# Substitutions in a nanobody directed at a Streptomyces monooxygenase reductase subunit

The starting design is a nanobody (VHH) modelled against a helical face and neighbouring loops of the reductase subunit of a Streptomyces flavin-dependent monooxygenase. The target sequence may represent a single domain of that protein.

Target: MIVRVTGTDVVIEGGDDLTRLHVATALAPDAATQVLCRARVGRLADDGTVLLDLEALRVRASEWDVPDGWGARWQAMIDFAGRKGWLSADGRSVQAHVEWEG

Starting design: QVQLQESGGGLVQAGGSLRLSCTASGRTDGINLMGWFRQAPGKEREFVATVRVSTGSTDYADSVKGRFTISRDNAKNTVYLQMNSLKPEDTAVYYCAALVEGSSPELWLKYYWGQGTQVTVSS

Predicted structure:
């Protein structure tokens, strides 16, 4: 799954691919942060990663075409992130790497 | 790094039962999910059932709920698919799958697949 931050919105690419999670954007950090916050999807963290709201992602990624078994794979991705220490203390957010394209 | 060996396929009459098994070998300590997919001729591969290794929690495709049961033998790294009340539309090649933890920020999980076992349900 790629969380694409455009000039106007956050778009989910590869919502059925739960083998990876990262943010991609051609925006500068300040502009990307504003779009993420406005969309209520996440925020830029101090270490240069994005802290993503898991429920906001789940809703956006599963809004359209969700094949059978998606929910179990979603949970497997979260379990992996938890074992890596990438979940927030309350378990509601996940750290994701950012691919800066611009 | 993970190999999957399936067995238990065959020919069965409608209404009958069949049990598939899949044994994982290699680096199995990172397996997150194990499960079954199937592919009928001319169709895309579709999800059948999974079990989470950490919790034993199961998930099923709507088309098989109440008829198929997935289970796991932790000691043998083996999953089973008990298929009851089989229908001709269950005819497919059944593939074992494992979702295994990766090691990079860019690839969190990786699929491994068995070679498949044929299940044929005659009317």

Structures and effects on binding all come from computational prediction, and none is measured. Residues are numbered sequentially along each chain, without an antibody numbering scheme.

In the binder's CDR3, W108 and L109 form backbone-to-backbone hydrogen bonds with target T19 and lie against a largely hydrophobic patch that includes L21, M77, F80 and W86. Along the target helix, binder L33 rests on R73 and A76, while binder R52 and E101 form salt bridges with D79 and R83, respectively. The nanobody framework meets the target loop at D68 and G69. Each round is made from, and compared with, the best design so far, called the baseline.

Round 1. R52→N, in CDR2, raises predicted affinity. The arginine lies against target Q75 and pairs with D79, whereas the asparagine only grazes D79. The contacts alone do not explain the gain, although an exposed salt bridge may repay little of the cost of desolvating and ordering a long side chain. N52 enters the baseline.

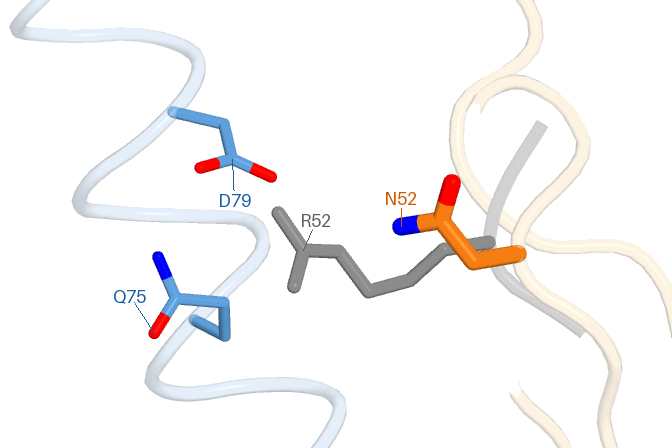
R52→N beside target Q75 and D79, with the old side chain in gray, the new one in orange and target residues in blue. Here and below, any dashes link polar atoms that lie close in one sampled model; a bond that most other predictions lack is treated as absent in the text.

Round 2. With L33→W/P105→V/W108→Y, predicted affinity falls sharply. In the baseline, L33 of CDR1 sits on target A72, R73 and A76, while in CDR3, P105 skims target W86 and H97 and W108 covers the hydrophobic patch. The variant cannot be placed reliably, so its contacts are unknown. Tryptophan may crowd the helix and tyrosine may cover less of the patch, but the effects cannot be separated. The baseline is retained.

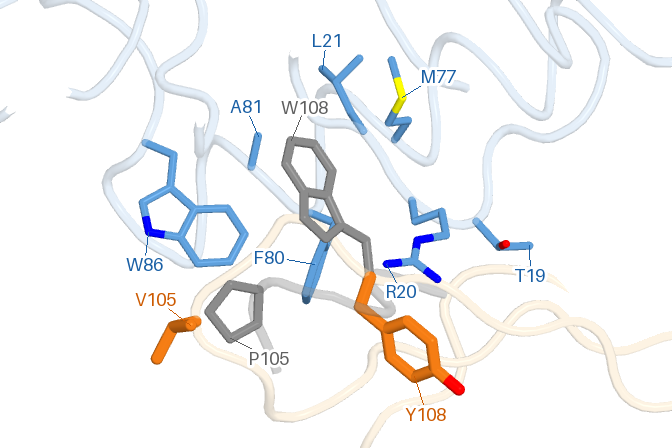
W108→Y and P105→V, with target residues including T19, L21, M77, F80 and W86.

Round 3. L33→G alone causes a large fall in predicted affinity and is discarded. Glycine removes the side chain that covers target A72, R73 and A76, and no dependable binding arrangement emerges. The small alanines probably offer a shallow nonpolar surface that leucine fits well, and glycine may also loosen CDR1.

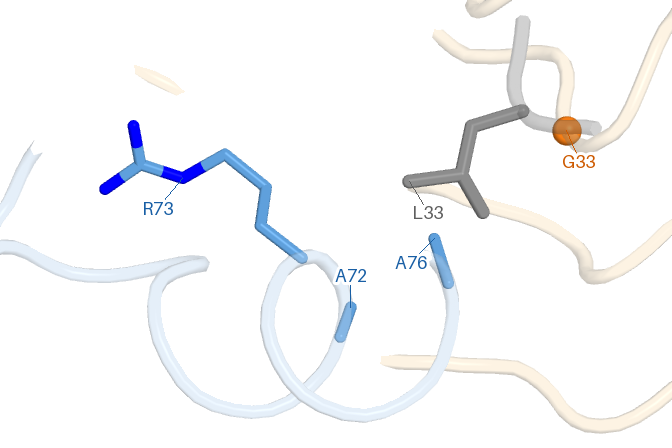
L33→G with target A72, R73 and A76.

Round 4. Predicted affinity rises with N32→F in CDR1. The asparagine touches target A76, whereas the phenylalanine lies further along the helix, against D79, F80 and R83. Its ring plausibly buries more surface by meeting the target's aromatic F80 and the long side chain of R83. Binder E101 loses some packing against R83, and F32 is carried forward.

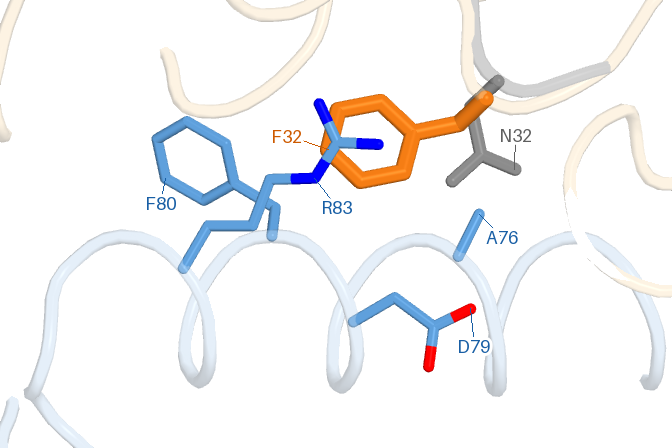
N32→F with target A76, D79, F80 and R83.

Round 5. T55→D/P105→R/Y111→W brings a rise in predicted affinity. Position 55, in CDR2, has no lasting contact with the target before or after. In CDR3, R105 reaches target H97 where proline has no steady partner, and W111 lies against target R73, which tyrosine only brushes. A broad indole ring is a good partner for arginine, though no single substitution can be credited here. Binder D59 also gains contact with target A72. All three substitutions join the baseline.

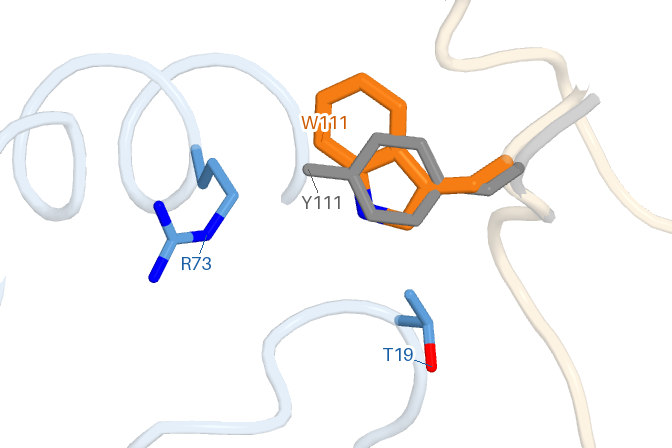
Y111→W with target T19 and R73.

Round 6. The CDR3 combination E101→K/R105→G/L107→I sends predicted affinity steeply down. Beforehand, E101 touches target F80 and pairs with R83, R105 meets target H97, and L107 lightly contacts target T19 and R20. The variant has no trustworthy placement. Lysine near target R83 could turn attraction into repulsion, but the other substitutions may contribute too. None is kept.

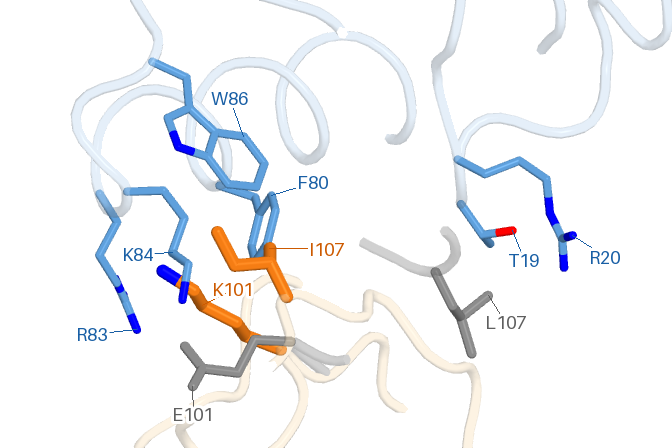
E101→K and L107→I, superimposed on the baseline pose, with target residues including T19, R20, F80 and R83.

Round 7. Predicted affinity falls sharply on L99→I in CDR3. Leucine makes only marginal contact with target T19 and A76, and isoleucine rests against R73, so the contacts do not account for the loss. One possibility is that branching next to the backbone disturbs the base of the loop. L99 stays.

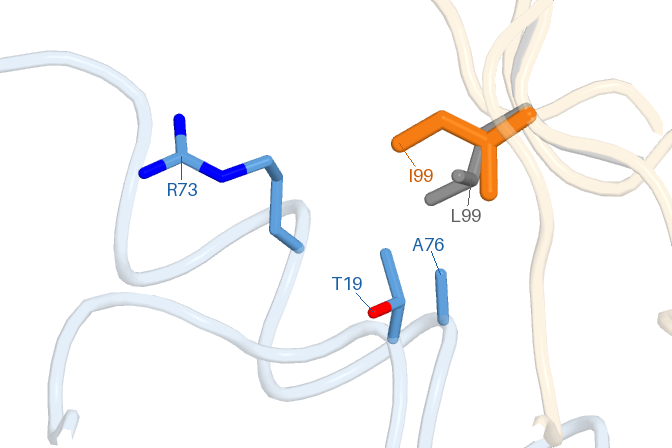
L99→I with target T19, R73 and A76.

Round 8. L109→I, in CDR3, lowers predicted affinity. Isoleucine preserves the backbone bond to target T19 and the packing with T19, A76, M77 and F80, and it adds L18. Elsewhere, binder F32 and L99 gain contacts, but L33 loses target R73 and A76, and N52 loses the hydrogen bond it makes to target D79 in this baseline. The altered shape seems to shift how the other loops meet the helix. Leucine is retained.

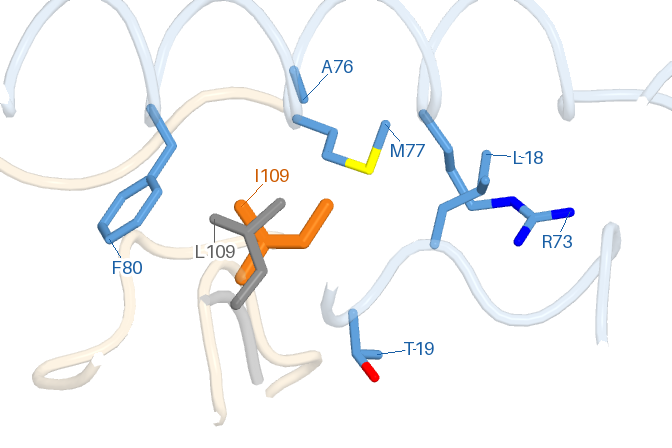
L109→I with target L18, T19, R73, A76, M77 and F80.

Round 9. After W111→G in CDR3, predicted affinity falls. The indole's contact with target R73 disappears, and glycine finds no steady partner. Binder L99 now meets R73, but binder L33, D59 and A61 lose their packing with target A76, A72 and D68, respectively. This suggests that W111 helps seat the wider interface, and it remains in the baseline.

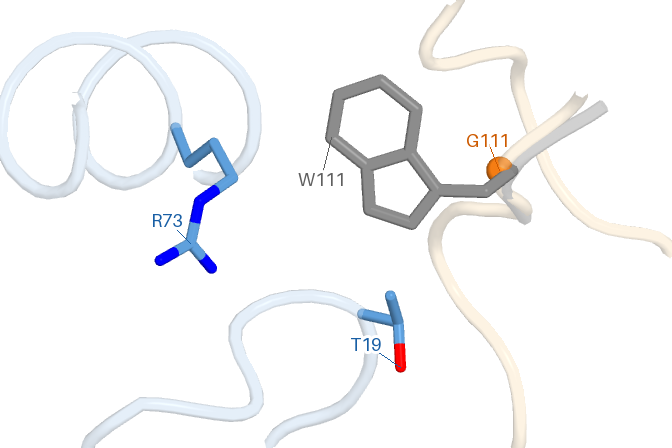
W111→G with target T19 and R73.

Round 10. G30→I, in CDR1, leaves predicted affinity essentially unchanged. Both residues only skim target R83, so the added hydrophobic group appears to find little to bury. Binder E101 switches its salt bridge from target R83 to K84. The substitution is not adopted.

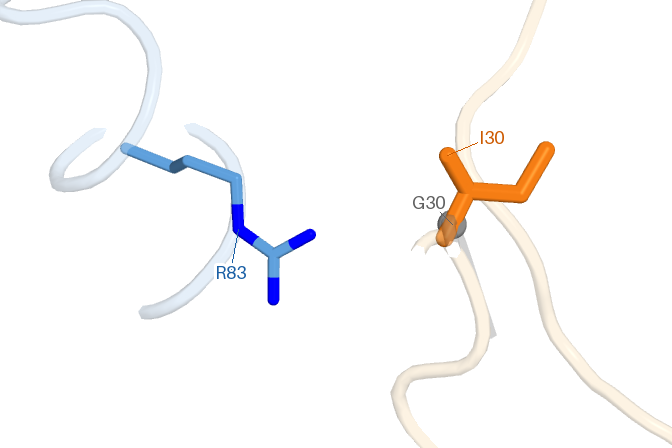
G30→I with target R83.

Round 11. F32→L/E106→G/W108→E produces a large fall in predicted affinity. Binder L32 keeps target F80 but loses D79 and R83, and position 106 is peripheral with either residue. E108 gives up the tryptophan's hydrophobic packing and its backbone bond to target T19. Binder L107 instead settles against target L21 and F80 and bonds to the L21 backbone, while binder D29, L33 and R105 lose contacts. Reduced nonpolar burial and a looser CDR3 are plausible causes, but neither is isolated. The baseline stands.

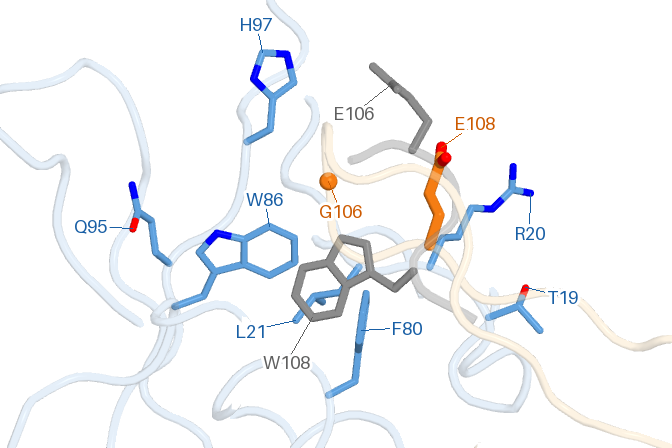
W108→E and E106→G, with target residues including T19, R20, L21, F80 and W86.

Round 12. Predicted affinity falls steeply with L33→Y/R105→Y/L109→F. In the baseline, both leucines fit against the target helix, L109 also bonds to target T19, and R105 touches target H97. The variant's position is too uncertain to assign contacts. Aromatic rings may be too bulky for the leucine sites, although the change at 105 could also matter. The set is discarded.

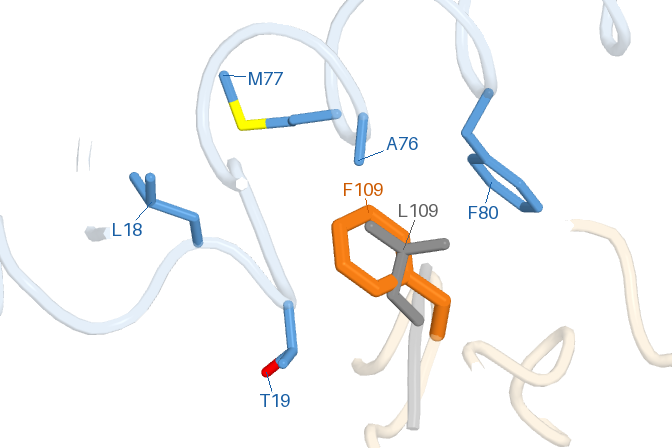
L109→F with target L18, T19, A76, M77 and F80.

Round 13. With F32→Y in CDR1, predicted affinity holds about level. Tyrosine covers target D79, F80 and R83 as phenylalanine does, suggesting that the ring matters and the hydroxyl adds little. Binder D29 and E101 lose their polar links to target R83, and binder R105 moves from target H97 to W86, at no evident net cost. F32 is retained.

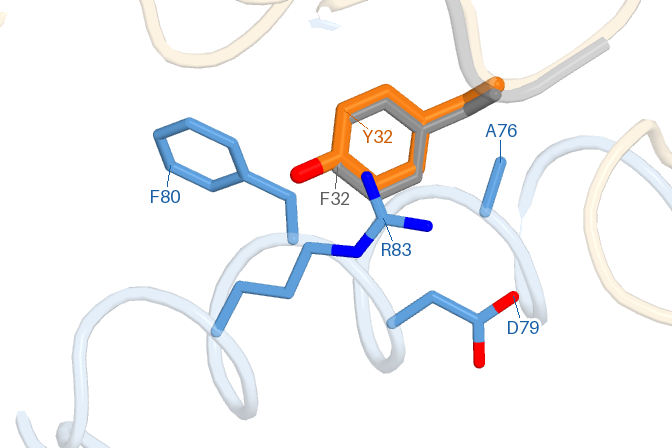
F32→Y with target A76, D79, F80 and R83.

Round 14. G30→I/N52→R/W108→E makes little difference to predicted affinity. I30 remains at the edge of target R83, R52 recovers its contact with target Q75 and salt bridge with D79, and binder S54 adds a hydrogen bond to D79. As in round 11, E108 largely leaves the hydrophobic patch and binder L107 bonds to the backbone of target L21. Binder E101 switches to target K84, and binder R105 and L109 lose some packing. The new polar contacts may compensate, but the cause is unresolved. Losing W108 is therefore tolerated in at least one combination. The baseline does not change.

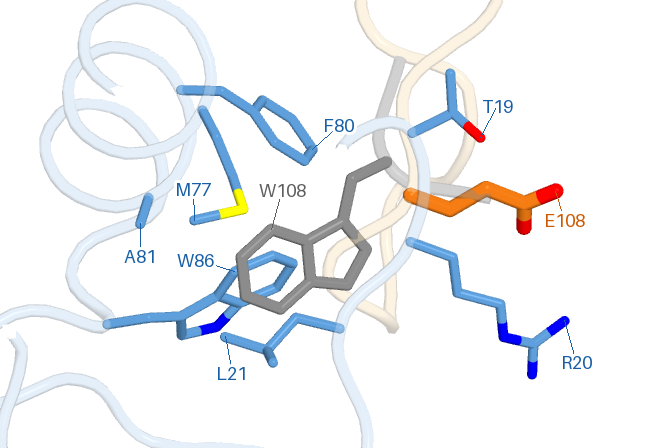
W108→E with target T19, R20, L21, M77, F80, A81 and W86.

Round 15. For D59→Y/E101→V/E106→Y, predicted affinity falls far below the baseline. D59 of CDR2 normally touches target A72, while in CDR3, E101 engages target F80 and R83 and E106 grazes target R20 and H97. No reliable complex is obtained for the variant. Loss of the salt bridge or crowding by the tyrosines could be responsible. All three acidic residues stay.

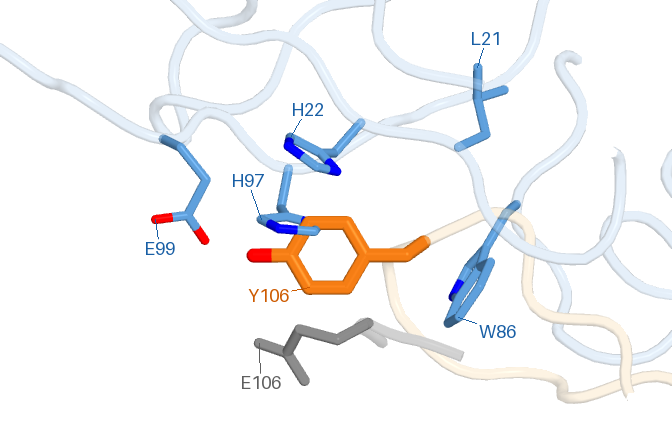
E106→Y, superimposed on the baseline pose, with target L21, H22, W86, H97 and E99.

Round 16. L109→S, in CDR3, lowers predicted affinity sharply. Serine keeps the backbone bond to target T19 but loses the packing with T19, A76, M77 and F80, and binder D29, L33 and N52 also lose contacts along the helix. The backbone bond appears insufficient without a nonpolar side chain to fill the site, which fits the milder loss with isoleucine. L109 is kept.

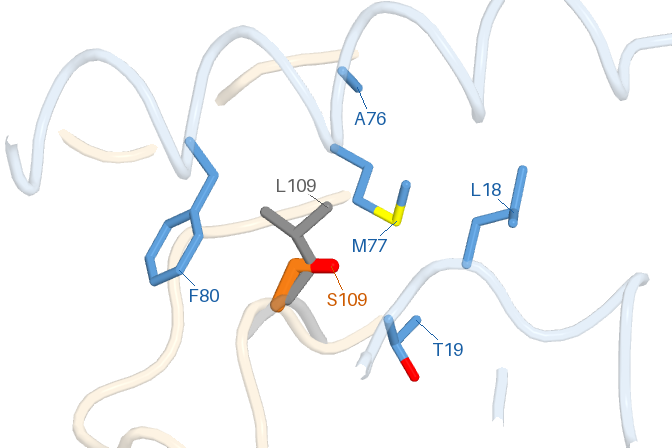
L109→S with target L18, T19, A76, M77 and F80.

The best design is the baseline established in round 5, carrying N32→F/R52→N/T55→D/P105→R/Y111→W. Its predicted affinity is far above that of the starting design, and its interface is modelled with confidence.

Final design: QVQLQESGGGLVQAGGSLRLSCTASGRTDGIFLMGWFRQAPGKEREFVATVNVSDGSTDYADSVKGRFTISRDNAKNTVYLQMNSLKPEDTAVYYCAALVEGSSRELWLKWYWGQGTQVTVSS

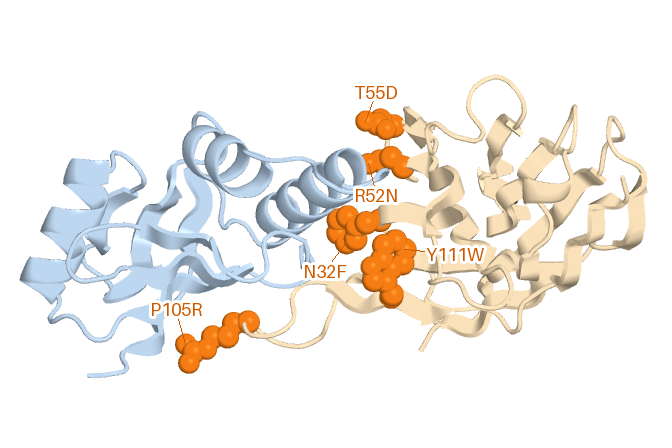
The whole final complex, with the target in pale blue, the binder in pale orange and side chains that differ from the start as orange spheres.

The predictions favor a binder that covers the target helix and adjoining hydrophobic patch with closely fitting nonpolar side chains, while the CDR3 backbone pairs with target T19. Single substitutions support leucine at binder 33 against target A72, R73 and A76, and leucine at 109 against target A76, M77 and F80. They also support phenylalanine or tyrosine at 32 over target D79, F80 and R83, and a large side chain such as tryptophan at 111 against target R73. Leucine is preferred to isoleucine at binder 99 despite little direct contact, and asparagine to arginine at 52 when changed alone.

The evidence is less direct for binder W108, which spans the patch but is replaceable in one combination, and for E101 near target R83 and K84, which is only ever changed alongside other residues. The separate contributions of binder D55 and R105 are unknown. The predictions argue against stripping the side chains at binder 33, 109 or 111, and against isoleucine at 99 or 109. More tentatively, they disfavor bulky aromatics at 33 or 109 and removal of the negative charge at 101.